Biochemist: An arginine on a loop, near a cluster of aromatic residues, marks this site on a predicted COG4315 family lipoprotein from Cytophagales.

The target sequence is MGKTLYGFKNDKFNKNNYTNQNAAHDAVWPIYETDQIVVPSTLDKNNFGSITLFGKKQLTYKGWPLYYFDQDGNTRGANKGISFPRAGVWPVVNKDIAAAPQ

The starting minibinder, 85 residues long, is MSRRAYRRLRKRARRVVVELLVELLGRRPSRREADRAFRAAMRHLRETLRIQGATYSDVASESSLRAMFRPYLRAMLEEERRAAQ

Backbone model:
């Protein structure tokens, strides 16, 4: 089981509405870049896409731009982001998640 | 949030910022360093809560403030260190 991946409730299909190049802001919920060593094996490979964001490529799943949560660290299975800053703001992305809204 | 609750939040936030600066700098910050970092941290908090559709009440605990401020302060100090080189 790898690191938990999150979506952002205010994102849209293939549209990152969180990351803004403020290093401190971006560091709390870092993007999952497509060149990461770890590939999310629990997700359906046919639903991946990518977006380009400030010169980097962010992996998407069913249109959800994917993020880590800084406080989870490298701890497998940690999911501290489900309740920070409040439940529902950063849902966990699982295989059966509904597609991101257009 | 009530005016009194917000004043309590700001007081807690300032204490958290100072504590984090001690951890990150390895020394006690000057008053000017603490004031500048606190103002910047609160500006960051306001903006990131707006982006996330969250409120001060959502993050008023010490642990939540530390989670919000630590990456911000780390990045801020690293940028300042690079600019001074």

Structural biologist: All structures and binding outcomes here are computed, and none comes from an assay. That arginine, target R86, pairs with binder D58. The binder's second helix meets target F8, Y18, H25 and W90, while its fourth lies along A23, A24, V28 and F84.

Biochemist: Binder D58 both packs against R86 and forms a salt bridge with it. Might the variant with D to W at position 58 be expected to bind more poorly?

Structural biologist: Yes, poorer binding is expected. Tryptophan still touches R86, but probably cannot make up for the missing charge pair.

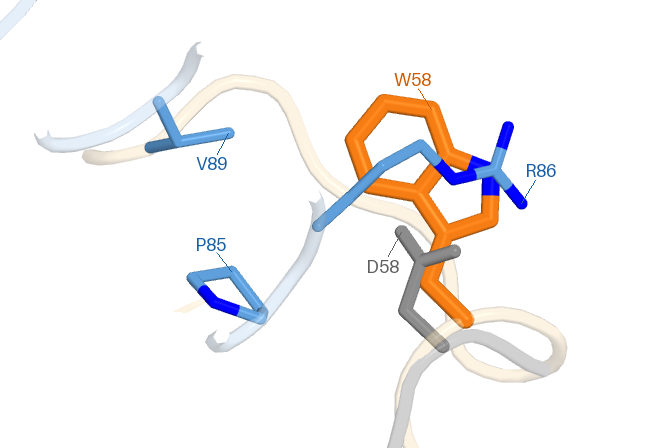
D to W at position 58 near target P85, R86 and V89, with the old side chain gray, the new orange and target residues blue. Dashes in these pictures mark polar contacts in a single prediction; some don't hold up in repeat predictions, and the text doesn't count them.

Biochemist: Take D to M at position 58, M to V at position 68 and Y to L at position 72, which touch target R86, F84 and A24 respectively. Would binding differ from the starting design's?

Structural biologist: Yes, it is predicted to be weaker. Each replacement keeps its partner, but the salt bridge goes. Binder V59 gains target F84, and binder A75 loses A24. The lost charge is a plausible cause, though no edit is isolated.

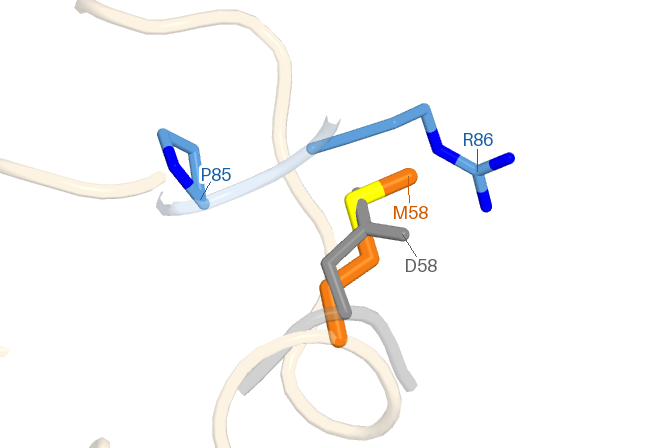
D to M at position 58, with target P85 and R86.

Biochemist: Would binding be better or worse after D to R at position 58, again replacing R86's partner?

Structural biologist: Far worse, by prediction, with no reliable bound arrangement. Two positive charges facing each other probably repel.

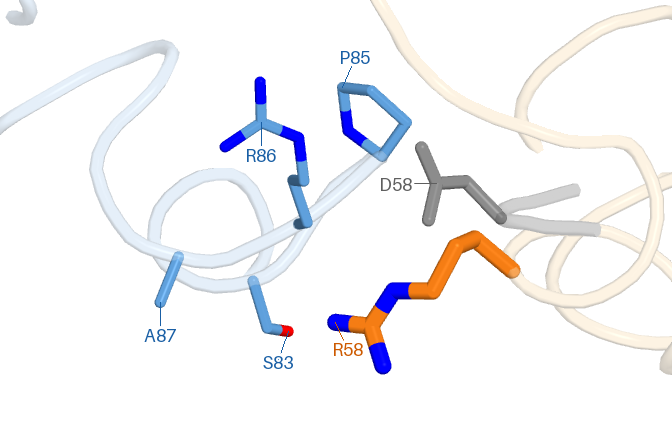
D to R at position 58, with target S83, P85, R86 and A87.

Biochemist: Binder I51, in the second helix, rests against target F8, Y18 and H25, and its backbone hydrogen-bonds to N10. Might I to K at position 51 be expected to weaken binding?

Structural biologist: No; binding should be similar. Lysine keeps N10 and Y18 and adds a hydrogen bond to Y18's backbone, perhaps offsetting the loss of F8 and H25. Binder T48 also switches its hydrogen bond from H25 to Y18. The starting design stays.

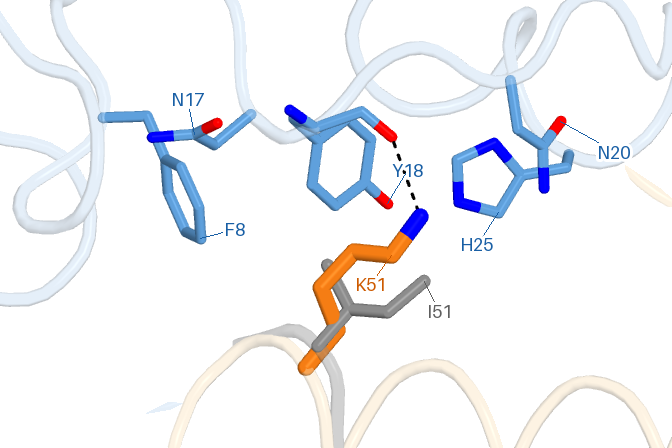
I to K at position 51, with target F8, Y18 and H25.

Biochemist: Binder A75, in the fourth helix, touches target A23 and A24. Would A to M at position 75 change binding?

Structural biologist: No, the prediction is essentially unchanged, so it is not kept. Methionine touches only A23, and its extra length seems to add nothing.

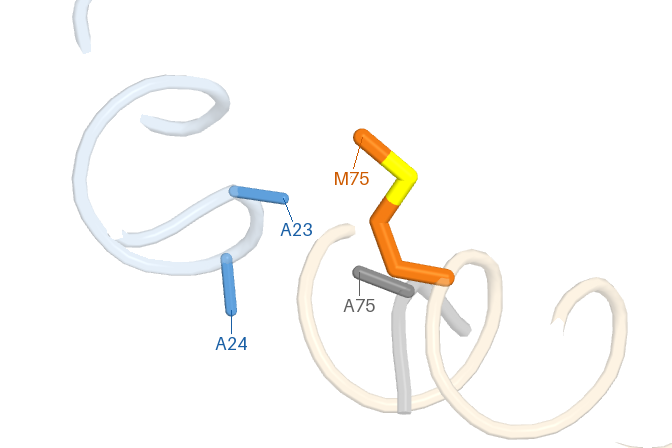
A to M at position 75, with target A23 and A24.

Biochemist: Binder S64 just grazes target F84. Would binding be better or worse after S to A at position 64?

Structural biologist: Neither, it should be similar. Alanine settles against the ring, but so small a contact probably counts for little. Serine stays.

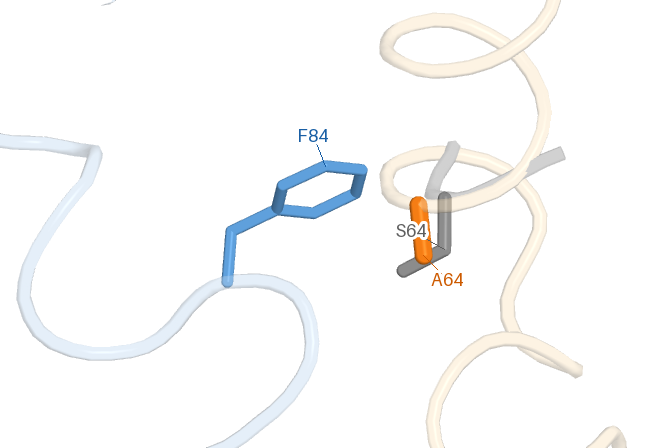
S to A at position 64, with target F84.

Biochemist: Binder Q52 nestles among target F8, Y18, P85 and W90, hydrogen-bonding to W90; D58 holds R86, and Y72 touches A24. Might Q to K at position 52, D to E at position 58 and Y to L at position 72 together be expected to bind more poorly?

Structural biologist: Yes, poorer binding is expected, in a different orientation. K52 has no lasting contact, E58 makes a backbone hydrogen bond with target N22, and L72 moves to F8 and W90. Lysine may suit that pocket badly, but the edits cannot be separated.

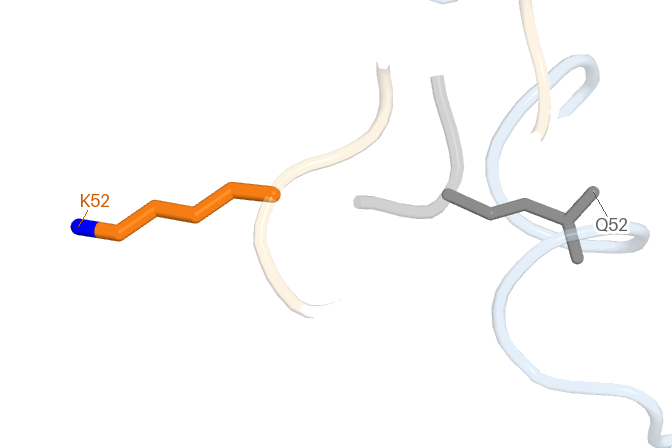
Q to K at position 52, with the old binder laid onto the new pose and no target residue near enough to draw.

Biochemist: Now combine I to K at position 51, A to K at position 54 and P to Q at position 71. I51 lies against the aromatics, A54 against target P85 and P71 against V28. Would binding change?

Structural biologist: Yes, it is predicted to be far weaker, with no dependable placement. K51 alone is tolerated, so suspicion falls on the other edits or the combination. K54 might bring unwelcome positive charge near R86.

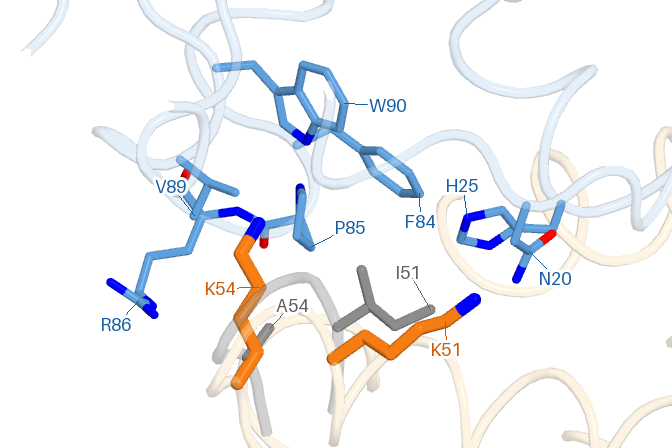
I to K at position 51 and A to K at position 54, laid onto the earlier pose near target H25, P85, R86 and W90.

Biochemist: Binder T48, in the second helix, hydrogen-bonds to target H25. Would binding be better or worse after T to S at position 48?

Structural biologist: Better, by prediction, making this the best design so far. Yet serine holds no steady contact, binder I51 loses H25, and binder A67 loses target Q71. The contacts do not explain the gain.

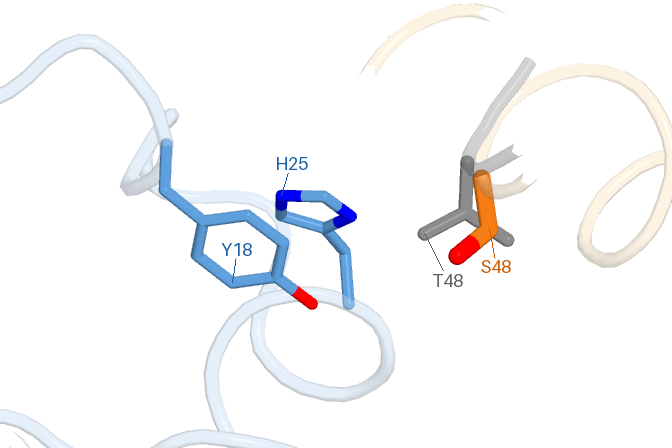
T to S at position 48, with target Y18 and H25.

Biochemist: With S48 in place, binder A75 touches target A24. Might A to P at position 75 be expected to weaken binding?

Structural biologist: Yes, poorer binding is expected. Proline loses that contact. Binder I51 regains H25 but loses F8 and N10, and a salt bridge between binder R74 and target D70 disappears. Proline lacks the backbone NH a helix needs, so it may distort this one.

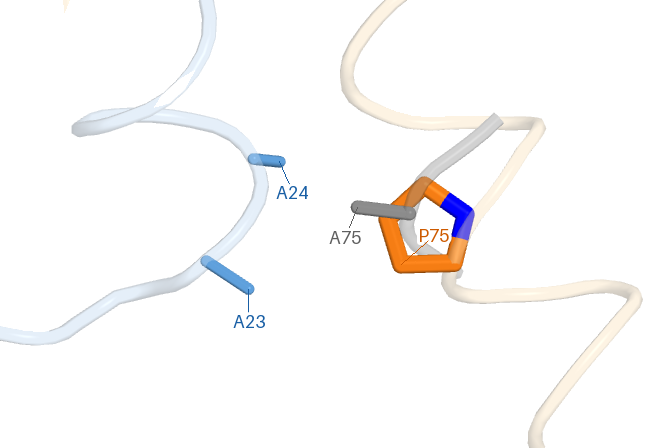
A to P at position 75, with target A23 and A24.

Biochemist: Would D to S at position 58, shortening the side chain paired with R86, change binding?

Structural biologist: Yes, it should be weaker. Serine only brushes P85 and R86, and binder I51 again loses F8 and N10. Small or large, uncharged replacements fare worse, suggesting that the charge matters.

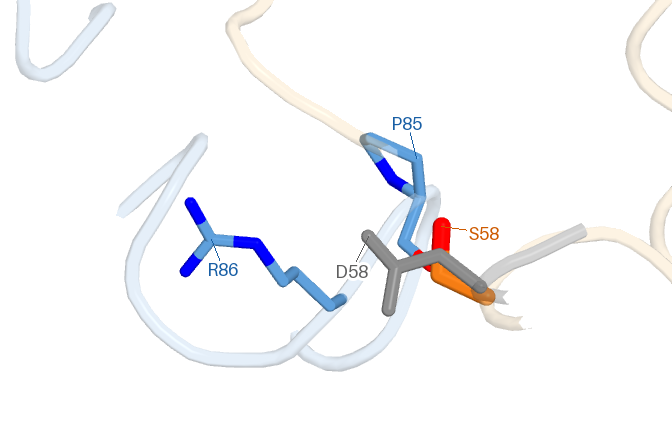
D to S at position 58, with target P85 and R86.

Biochemist: Binder Q52 now contacts target F8, Y18, P85, V89 and W90, hydrogen-bonding to W90. Would binding be better or worse after Q to E at position 52?

Structural biologist: Better, in the prediction, and the edit joins the best design so far. Glutamate keeps those contacts and adds a hydrogen bond to target W29. Both carboxylate oxygens are acceptors, which likely suits the NH donors of two tryptophans.

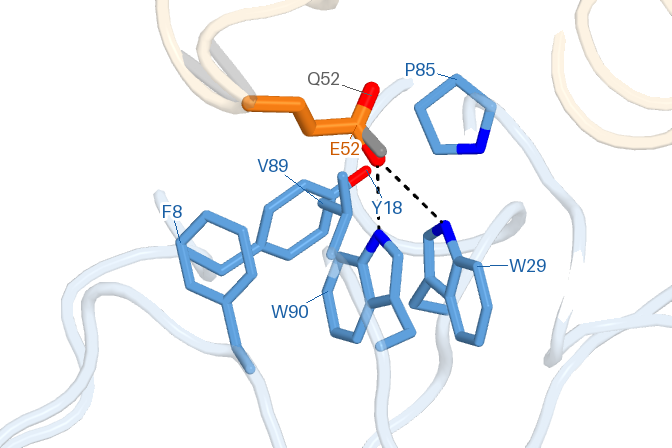
Q to E at position 52, with target F8, Y18, W29, P85, V89 and W90.

Biochemist: Consider A to L at position 37, Y to L at position 56 and E to R at position 78, on three different helices. None of these residues steadily touches the target. Might this variant be expected to bind more poorly?

Structural biologist: No; it should bind better, and all three are carried forward. They still make no stable contact, but binder H44 gains a hydrogen bond to target N22 and packing against A24, and S48 hydrogen-bonds to H25. The helices may sit more favorably, though no single edit can be credited.

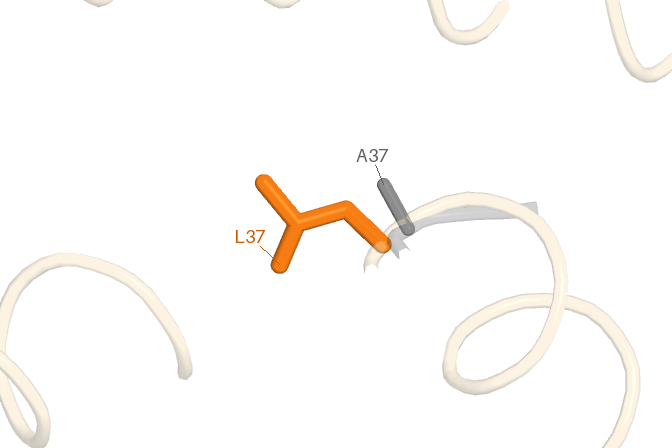
A to L at position 37, with no target residue near enough to draw.

Biochemist: Binder Y72 lies against target A24 and V28. Would Y to F at position 72 bind differently from the best design so far?

Structural biologist: Yes, more weakly, by prediction. Phenylalanine keeps only A24, and those new H44 and S48 contacts vanish. The hydroxyl may help seat the binder, though it has no modelled hydrogen bond to the target.

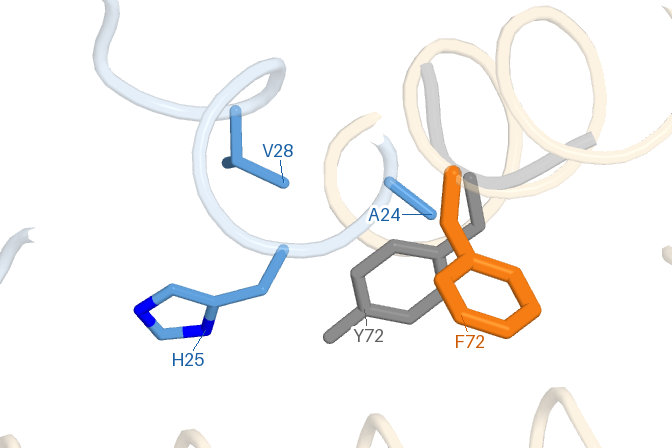
Y to F at position 72, with target A24, H25 and V28.

Biochemist: Binder I51 again contacts F8, Y18, H25 and N10. Would binding be better or worse after I to Y at position 51?

Structural biologist: Neither, it should be similar, so isoleucine stays. Tyrosine loses F8 but packs against target N20 and hydrogen-bonds to it, while binder E47 bonds to N20 and N22. Gains and losses seem to cancel.

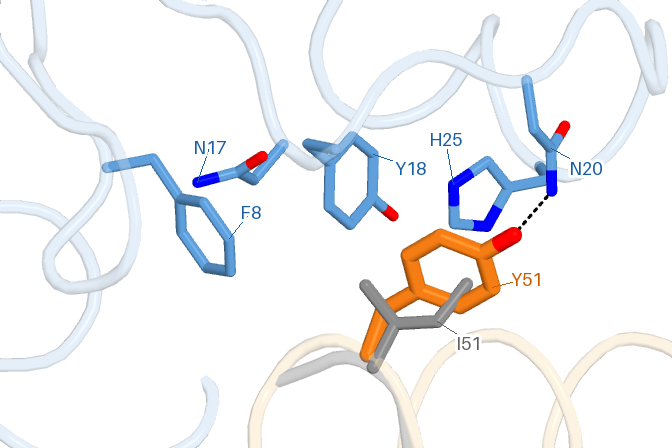
I to Y at position 51, with target F8, Y18, N20 and H25.

Biochemist: Might I to F at position 51, replacing those same isoleucine contacts, be expected to weaken binding?

Structural biologist: Yes, poorer binding is expected. Phenylalanine packs like tyrosine but cannot hydrogen-bond to N20. Giving up F8 appears tolerable only when a new polar contact compensates, as with lysine or tyrosine.

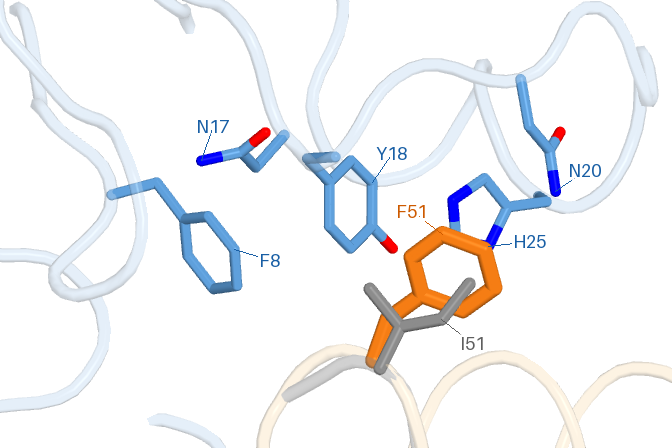
I to F at position 51, with target F8, Y18, N20 and H25.

Biochemist: Which design is best overall?

Structural biologist: The one carrying L37, S48, E52, L56 and R78. It is predicted to bind far better than the start, with a confidently modelled interface.

Its sequence is MSRRAYRRLRKRARRVVVELLVELLGRRPSRREADRLFRAAMRHLRESLRIEGATLSDVASESSLRAMFRPYLRAMLREERRAAQ

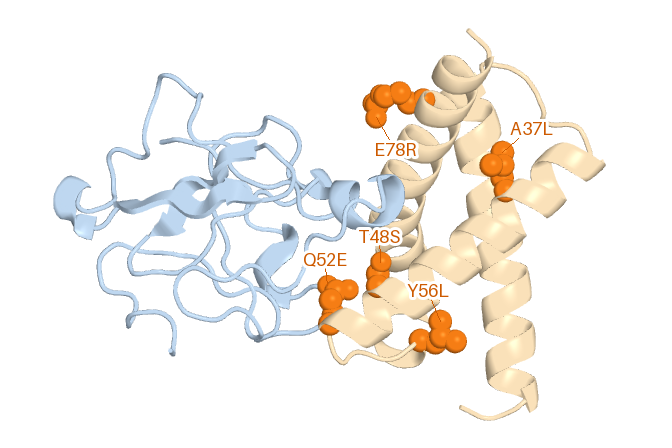
The final complex, with the target pale blue, the binder pale orange and side chains that differ from the start as orange spheres.

Biochemist: What does this target want from a binder?

Structural biologist: The predictions favor two acidic anchors on the binder: glutamate at 52, bonding to target W29 and W90, and aspartate at 58, paired with R86. They favor serine over threonine at 48, and tyrosine at 72 against target A24 and V28. Position 51 suits isoleucine, or a side chain that adds a hydrogen bond, while 64 and 75 allow some variation. Edits away from the interface can help too. The predictions argue against neutral or, especially, positive residues at 58, phenylalanine at 51 or 72, and proline at 75.